# Fitting an antibody to the helical face of an HMA domain

How can antibody loops grip a helical surface where small, nonpolar side chains sit beside polar and charged ones? A binder must cover the former without stranding the latter away from water. Here the target is an HMA domain-containing protein from Ricinus communis, and the binder is an antibody Fv.

Target sequence: MDKVTLHIDGMACGGCAATVQKVLSGIEGVADAQVSHQTASAEITYDASKVQPATLASAVTQAGYPAK

Starting Fv: VH: EVQLVESGPALVKPTQTLTLTCSFSGFSLSTSGVAASWIRQPPGKALEWLALILKLVDVQYITYSSSLKTRLTISKDTSKSQVVLTMTNMDPVDTATYYCARGTQLDGIRFNDLDLWGRGTLVTVSS VL: QPVLTQPPSASGTPGQRVTISCSGSSSNIGSNDVSWYQQVPGTAPKLLIYGNDERLSGVPDRFSGSKSATSASLAISGLQSEDEADYYCAADEDSKGFILVFGGGTKLTVL

Structure prediction before any mutation:
Amino acid sequence: MDKVTLHIDGMACGGCAATVQKVLSGIEGVADAQVSHQTASAEITYDASKVQPATLASAVTQAGYPAK
Amino acid sequence: EVQLVESGPALVKPTQTLTLTCSFSGFSLSTSGVAASWIRQPPGKALEWLALILKLVDVQYITYSSSLKTRLTISKDTSKSQVVLTMTNMDPVDTATYYCARGTQLDGIRFNDLDLWGRGTLVTVSS
Amino acid sequence: QPVLTQPPSASGTPGQRVTISCSGSSSNIGSNDVSWYQQVPGTAPKLLIYGNDERLSGVPDRFSGSKSATSASLAISGLQSEDEADYYCAADEDSKGFILVFGGGTKLTVL
């Protein structure tokens, strides 16, 4: 399993972090996602054969939270 | 301006499969991160959420009410700007007004914050 | 499966303040923001409050929301006759998916 940290803008509160958590957790190949609005980041453990960091960042950005 | 219109049969016999269509106007479903949801309301009773479909770039999310999951299928026809709900084995207790609604990411609003609703369509299940 | 609990009815006179409660669990309200919907009889519901306490554009400021732990509250101050409607709270059921649950609804009568 590989790990990546995304920088994520626009998470003003814990509820925004919850949305980003759901977006990341629902992607095939993501084993774990820890999202923090305090640090404006997500730490993601993923299977590189199933998903790449660019896809993770794109999904979060499309959800309204500019990432990476 | 975005509008949602539900369409489908007004009357369904018990055991039949209900197919409902939600038509979006004012934008294309293929180019935006818009969640579509179905909700029903039996006459004089509470709202019940049924299903959501959301597509973000190369990722699609589909979720269902846990109590109805085995009877529901939601799909998206981007060529027609439509979302379709299928519900199998209809019963008189499924008589309700069926709504489609959208959720879209705005500052603080979530995909399950339903900021636009159709007018609803009454489906009666009776012999 | 967890259900959001609301009182079935509430009432007030014009000018008064009325509150409507919504009780949930750690998996829904405890982990997710609450939204509130107004449904005037014969019409589709409309979103009033999202993010626990944020009013949707066009919603009068006499509507306010709050959340504490696993419970939420909608307050309507300066009650008016047009506020007579059904009110529903809603929240996602889980922190990892897009599953929505509604409360049972509260019928507000303006006396």
């Amino acid at each position: 399993m590989d790990k990546v940290t995304l920088h994520i803008d626009g998470m003003a509160c814990g509820g925004c972090a919850a949305t980003v958590q759901k977006v990341l957790s629902g992607i095939e190949g993501v084993a774990d996602a820890q999202v923090s609005h305090q640090t404006a980041s997500a730490e993601i453990t993923y299977d590189a054969s199933k998903v790449q960091p660019a896809t993770l960042a794109s999904a979060v950005t499309q959800a309204g939270y500019p990432a990476k | 301006e975005v509008q949602l219109v539900e369409s489908g049969p007004a009357l369904v016999k018990p055991t039949q499969t209900l197919t409902l269509t939600c038509s979006f106007s004012g934008f294309s479903l293929s180019t935006s991160g818009v969640a579509a949801s179905w909700i029903r309301q039996p006459p004089g009773k509470a709202l019940e959420w049924l299903a959501l479909i959301l597509k973000l770039v190369d990722v699609q999310y589909i979720t269902y009410s846990s109590s109805l999951k085995t009877r529901l299928t939601i799909s998206k026809d981007t060529s027609k700007s439509q979302v379709v709900l299928t519900m199998t084995n209809m019963d008189p207790v499924d008589t309700a007004t069926y709504y489609c609604a959208r959720g879209t990411q705005l500052d603080g609003i979530r995909f399950n914050d339903l900021d636009l609703w159709g007018r609803g369509t009454l489906v009666t299940v009776s012999s | 499966q967890p259900v959001l609990t609301q009182p079935p009815s509430a009432s007030g006179t014009p000018g008064q303040r009325v509150t409507i409660s919504c009780s949930g669990s750690s998996s829904n309200i405890g982990s997710n923001d609450v939204s509130w919907y107004q449904q005037v009889p014969g019409t589709a519901p409309k979103l009033l409050i999202y993010g626990n306490d944020e009013r949707l554009s066009g919603v009068p400021d006499r509507f306010s929301g709050s959340k504490s732990a696993t419970s939420a509250s909608l307050a309507i101050s300066g009650l008016q006759s047009e506020d007579e409607a059904d009110y529903y709270c809603a929240a996602d059921e889980d922190s990892k998916g897009f599953i929505l649950v509604f409360g049972g609804g509260t019928k507000l009568t303006v006396l």

All structures and binding effects here are computed, so they are plausible guesses rather than measurements. Numbering runs sequentially along each chain. Binder residues are marked VH or VL, and each design is built on and compared with the baseline, the best design so far.

## The CDR3 loops

Q: Is the VL F98Q design predicted to bind worse than the baseline?

A: Yes, far worse. In the baseline, the VL F98 ring in CDR3 rests against target K22 and V23. With glutamine, no reliable binding arrangement emerges. A polar amide is probably a poor cover for valine and the hydrocarbon stem of lysine.

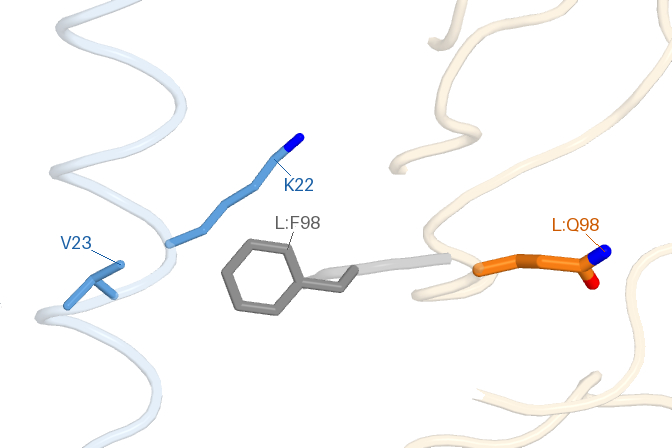
VL F98Q laid onto the baseline pose beside target K22 and V23, with the old side chain gray, the new one orange and target residues blue. Each close-up shows one of several predicted models, with close polar atoms joined by dashes; only those that persist from model to model count as bonds in the text.

Q: Before ordering VH R110K, should I expect better or worse binding?

A: Neither; the prediction is about the same. VH R110, in CDR3, touches target G15 and hydrogen bonds to its backbone and to target T19. Lysine gives up those bonds and lies against target C16, while VH L56 picks up target A63. Another long, positive side chain seems able to serve here, but the baseline stays.

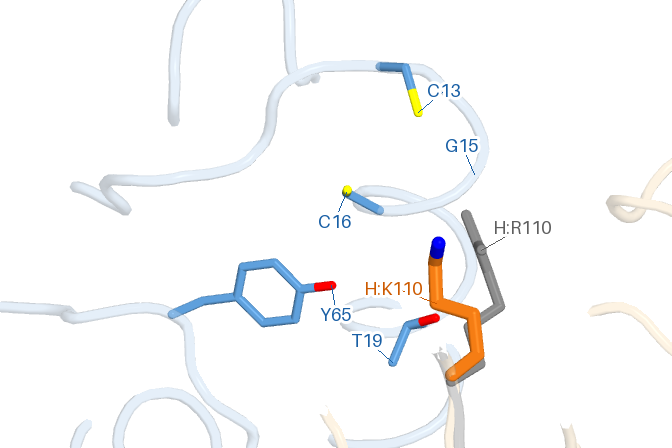
VH R110K with target C13, G15, C16, T19 and Y65.

Q: Is complex formation favoured or disfavoured by VH N112D with VL F98I?

A: Disfavoured, in the prediction. VH 112, in CDR3, makes no lasting target contact as either residue. VL I98 keeps target K22 but misses V23. Although VL G97 gains a backbone hydrogen bond to target K22, VH Y61 and R110 lose their bonds to the target backbone. Isoleucine may lack the ring's reach, though the added negative charge could also contribute.

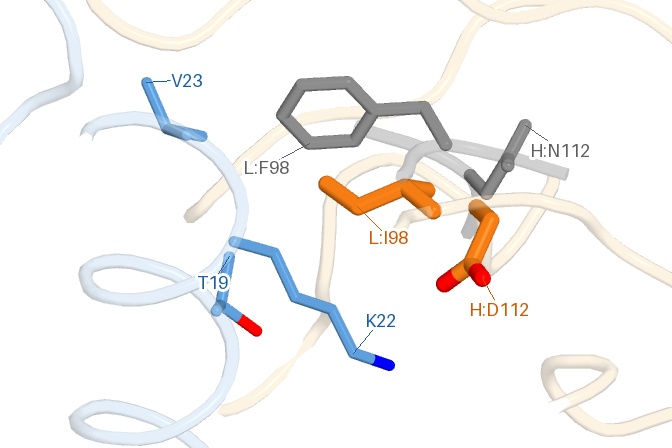
VL F98I and VH N112D with target T19, K22 and V23.

Q: Gain, loss or no change from VL S95R?

A: A predicted gain. Serine at this CDR3 position only grazes target Q21 and K22. Arginine lies along target A18 and Q21 and hydrogen bonds to Q21, while VH Q105 loses contact with target A63. Its length and polar tip probably let it use helix surface that serine cannot reach. This design becomes the baseline.

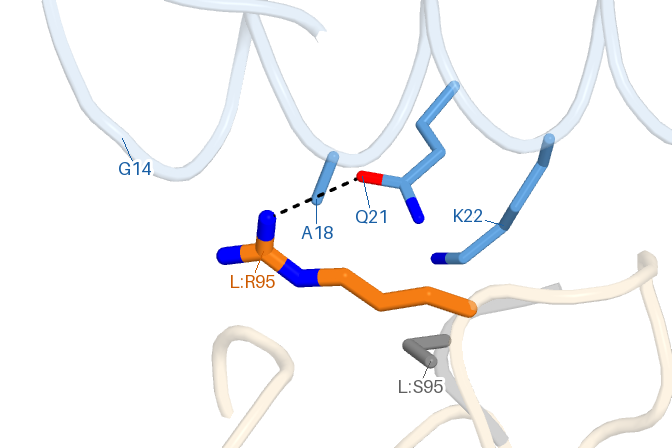
VL S95R with target G14, A18, Q21 and K22.

## The CDR2 loops

Q: How does VH K55I with VL E54K alter recognition of the target?

A: Predicted recognition improves. Neither CDR2 position holds a stable target contact before or after, but the interface adjusts. VH S32 meets target Q62, and VH V57 trades its packing against Q62 for a backbone hydrogen bond. VH Y61 shifts its bond from the backbone of target V23 to that of K22, and VH V59 leaves target I27. The effect is presumably indirect and cannot be assigned to either substitution. Both enter the baseline.

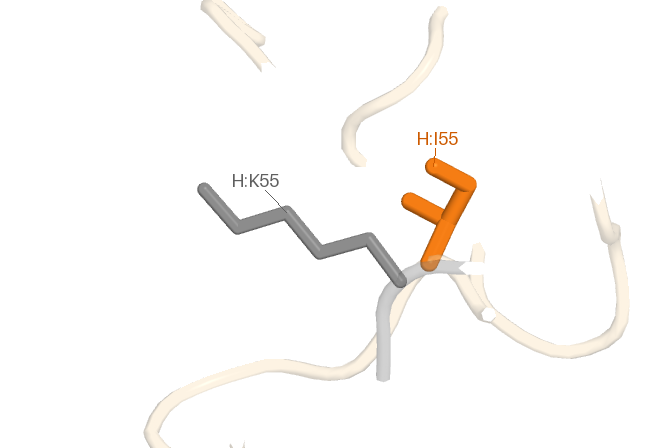
VH K55I, with no target residue close enough to draw.

## Across the two helices

Q: Is VL R95Y with VL G97Y predicted to bind worse than the baseline?

A: No, it is about equivalent. VL R95 rests on target A18 in this baseline, whereas tyrosine lies against Q21. VL 97 goes from brushing target K22 to covering S25 and G26, and VL D94 gains a backbone hydrogen bond to K22. The new contacts may offset the loss of arginine, but the two effects cannot be separated. The baseline is unchanged.

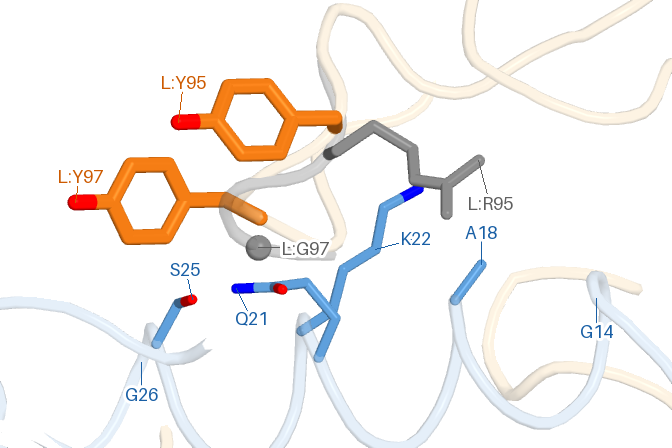
VL R95Y and G97Y with target G14, A18, Q21, K22, S25 and G26.

Q: If I order VL F98Q on the present baseline, should I expect better or worse binding?

A: Predicted binding is far worse. The ring now spans target T19, K22 and V23, and glutamine again leaves the complex without a dependable pose. The improvements elsewhere apparently cannot make up for losing this nonpolar cover.

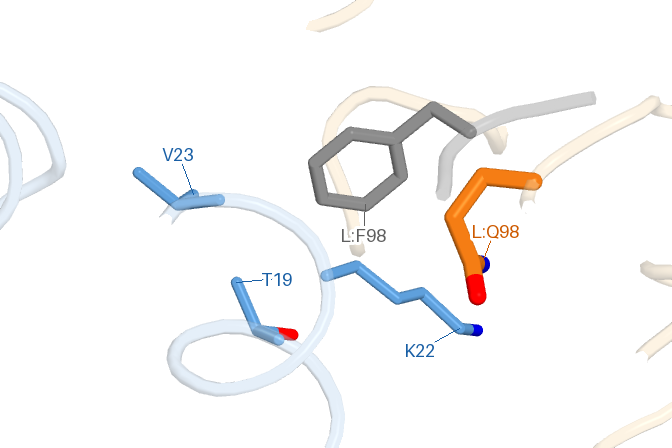
VL F98Q laid onto the baseline pose beside target T19, K22 and V23.

Q: Does VH F111Y favour or disfavour complex formation?

A: It is predicted to disfavour it. Both rings at this CDR3 position sit against target T19 and A63, and VH V59 regains target I27, so the contacts do not explain the drop. Possibly the added hydroxyl is shielded from water without finding a partner.

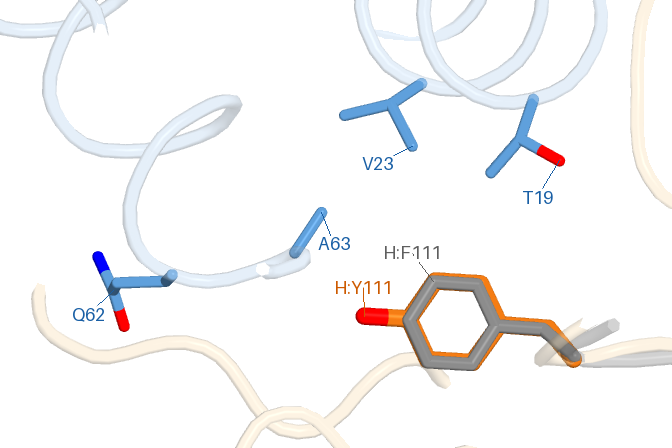
VH F111Y with target T19, V23, Q62 and A63.

Q: Gain, loss or no change from VL D94W?

A: A large predicted loss. The CDR3 aspartate makes only glancing contact with target K22, yet tryptophan yields no trustworthy pose. Removing a negative charge near the lysine, crowding the site or disturbing the loop could each be responsible. A light contact does not guarantee spare room.

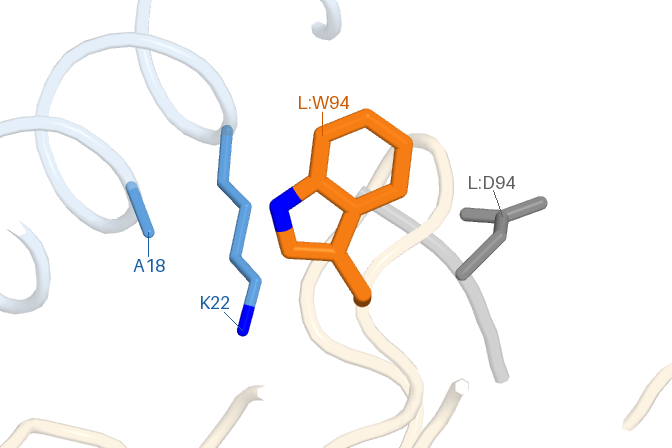
VL D94W with target A18 and K22.

Q: What does VH Y61Q with VL R95V do to recognition?

A: Predicted recognition worsens. VH Y61, in CDR2, covers target K22, V23 and G26 and hydrogen bonds to the K22 backbone. Glutamine bonds to the V23 backbone instead and packs only against G26. VL V95 gives up target A18 and merely skims K22. Both substitutions shrink the contact surface, so either may contribute.

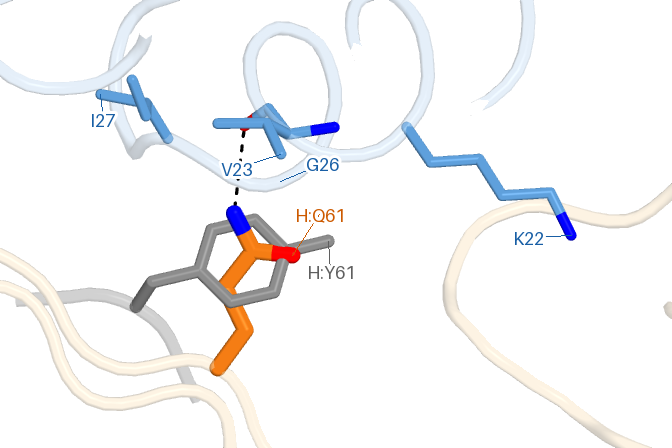
VH Y61Q with target K22, V23, G26 and I27.

Q: Is VL R95D expected to bind worse than the baseline?

A: Yes, by a wide margin. Aspartate loses target A18 and scarcely reaches K22. VH Y61 also loses its bond to the K22 backbone, and VL D92 no longer packs against that lysine. An acid might seem a natural partner for lysine, but this one is probably too short, and it may repel nearby VL D92 and D94.

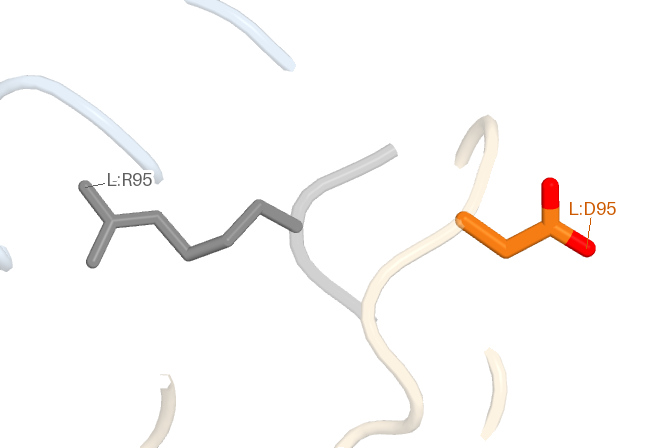
VL R95D, with the old binder laid onto the new pose and no target residue close enough to draw.

## VL CDR1 and CDR3

Q: Would an order for VL S31L be expected to deliver better or worse binding?

A: Better; predicted binding improves. Neither residue at this CDR1 position keeps a contact with the target. VL R95 gains contact with target K22, while VL F98 loses T19. Leucine may help settle the neighbouring loops, though the contacts offer no clear explanation. The substitution joins the baseline.

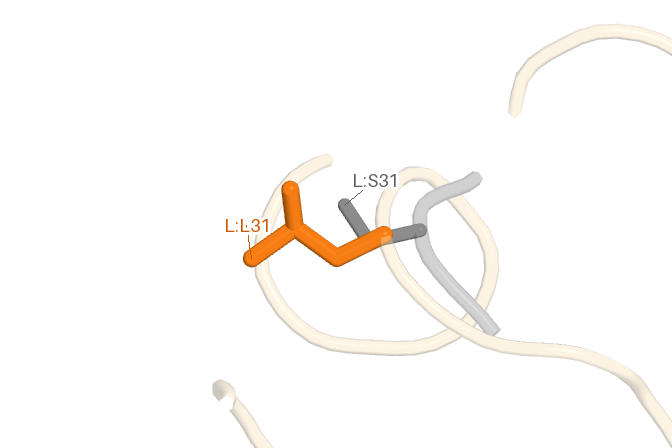
VL S31L, with no target residue close enough to draw.

Q: Is complex formation favoured or disfavoured by VL N32W?

A: Strongly disfavoured, as modelled. VL N32, in CDR1, hydrogen bonds to target K22. Tryptophan lies against target A18 instead, and the pose moves. VH R110 loses its bond to target T19, VH V59 exchanges target T55 for I27, and the VH Y61 bond returns to the target V23 backbone. The bulky ring probably displaces the binder while depriving the lysine of a partner.

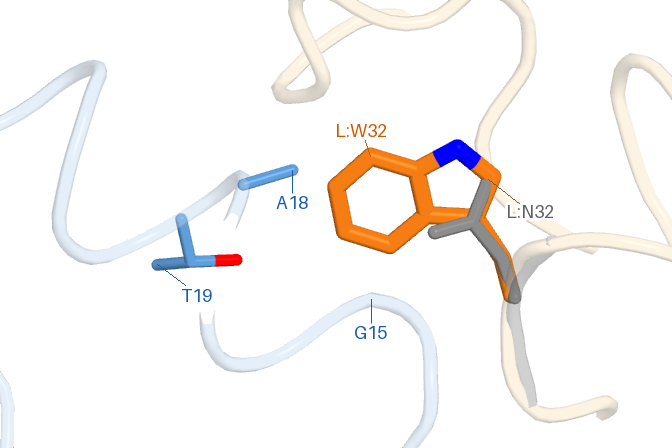
VL N32W with target G15, A18 and T19, with the old binder laid onto the new pose.

Q: Gain, loss or no change from VL R95H?

A: A large loss is predicted. Arginine now extends across target A18, Q21 and K22, whereas histidine only brushes Q21, K22 and S25. The bond from VH R110 to target T19 also disappears. Reach may matter more than simply having a ring or a polar group: the longer tyrosine did lie against the helix, albeit alongside another substitution.

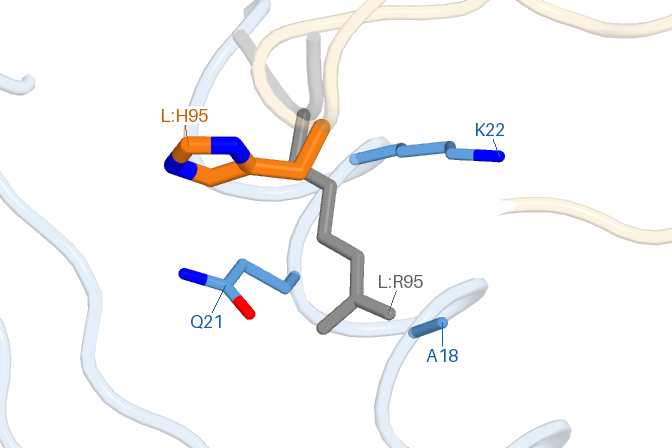
VL R95H with target A18, Q21 and K22.

## The VH loops and their VL neighbour

Q: How does VH L56Y with VH R110T alter recognition?

A: Predicted recognition is far worse. In the baseline, VH L56 in CDR2 nestles against target A59 and Q62, while VH R110 touches target G15 and T19 and hydrogen bonds to T19. The design has no credible pose. Tyrosine may crowd the helix, and threonine lacks the length and charge shared by arginine and lysine, but neither substitution is tested alone.

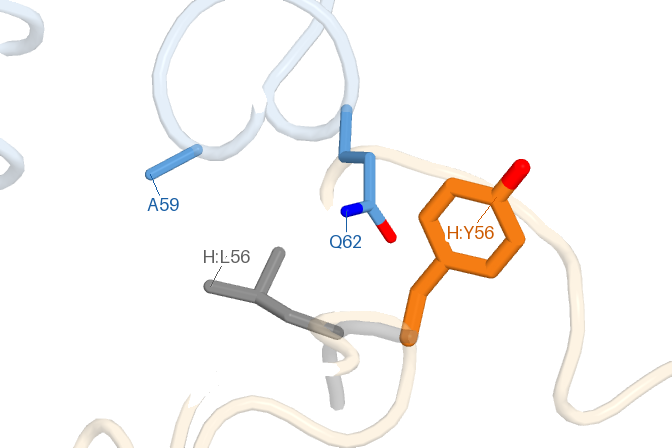
VH L56Y laid onto the baseline pose beside target A59 and Q62.

Q: Is VH Y61L with VL F98N predicted to bind worse than the baseline?

A: Yes, much worse. VH L61 still covers target V23, G26 and I27, but it cannot make tyrosine's hydrogen bond to the K22 backbone. VL N98 keeps target K22 and loses V23. VH Q105, R110 and F111 also lose interactions with target Y65, T19 and A63, respectively. Removing both rings seems to loosen the wider interface, although the share of each is unknown.

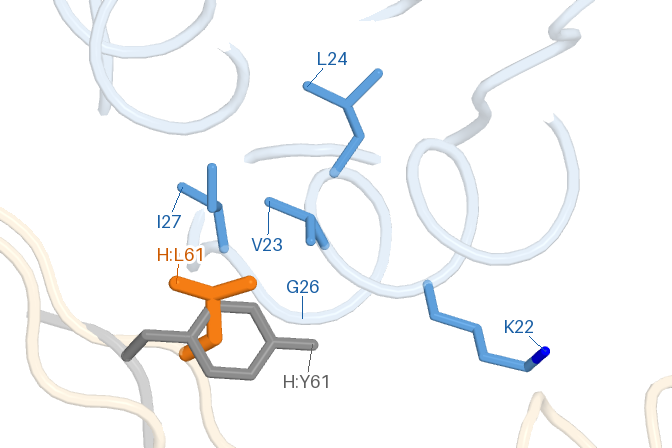
VH Y61L with target K22, V23, L24, G26 and I27.

Q: Should I expect better or worse binding if I order VH S32A with VH F111W?

A: Far worse, according to the prediction. Alanine in CDR1 preserves serine's contact with target Q62, and tryptophan adds target V23 to phenylalanine's A63. However, VH R110 loses its bond to target T19 and comes close to the similarly charged target K22. The larger ring may push its neighbour out of place, though a role for VH S32A cannot be excluded.

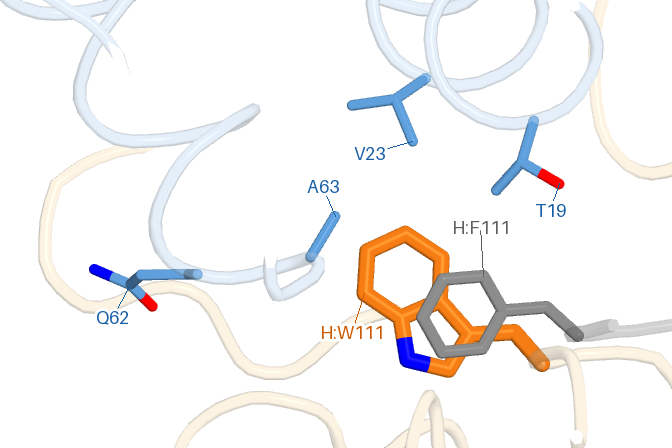
VH F111W with target T19, V23, Q62 and A63.

## The whole interface

The best design carries VH K55I with VL S31L, E54K and S95R. It has a confidently modelled interface and is predicted to bind far better than the starting Fv.

Its sequence: VH: EVQLVESGPALVKPTQTLTLTCSFSGFSLSTSGVAASWIRQPPGKALEWLALILILVDVQYITYSSSLKTRLTISKDTSKSQVVLTMTNMDPVDTATYYCARGTQLDGIRFNDLDLWGRGTLVTVSS VL: QPVLTQPPSASGTPGQRVTISCSGSSSNIGLNDVSWYQQVPGTAPKLLIYGNDKRLSGVPDRFSGSKSATSASLAISGLQSEDEADYYCAADEDRKGFILVFGGGTKLTVL

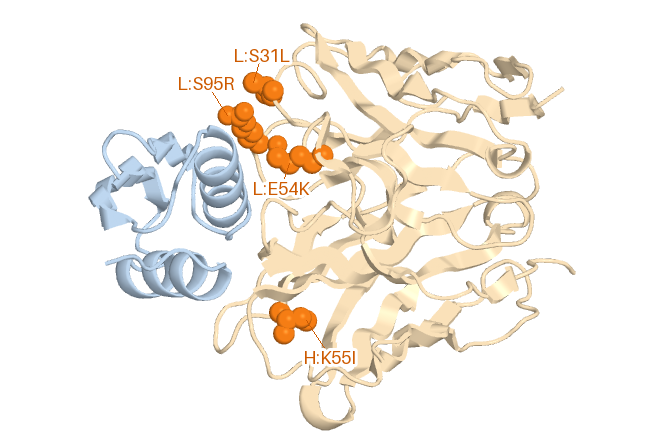
The final complex, with the target pale blue, the binder pale orange and side chains that differ from the start as orange spheres.

## What this target wants

The predictions favour surrounding target K22 with complementary chemistry: a salt bridge from VL D92, a hydrogen bond from VL N32, and a nonpolar ring at VL 98 that also covers target V23. VH Y61 supplies both a backbone hydrogen bond and cover for target V23, G26 and I27. A long side chain, with arginine the best supported, suits VL 95 along target A18, Q21 and K22. Arginine or lysine suits VH 110 near target G15 and T19.

Around the other helix, the favoured design keeps phenylalanine at VH 111 against target A63, leucine at VH 56 against A59 and Q62, and glutamine at VH 105 bonded to target Y65. Positions outside direct contact also merit attention, since most of the retained substitutions lie there.

The predictions argue against glutamine at VL 98, aspartate or histidine at VL 95, tryptophan at VL 32 or 94, and tyrosine at VH 111. They favour side chains that reach the target while leaving their neighbours' interactions intact.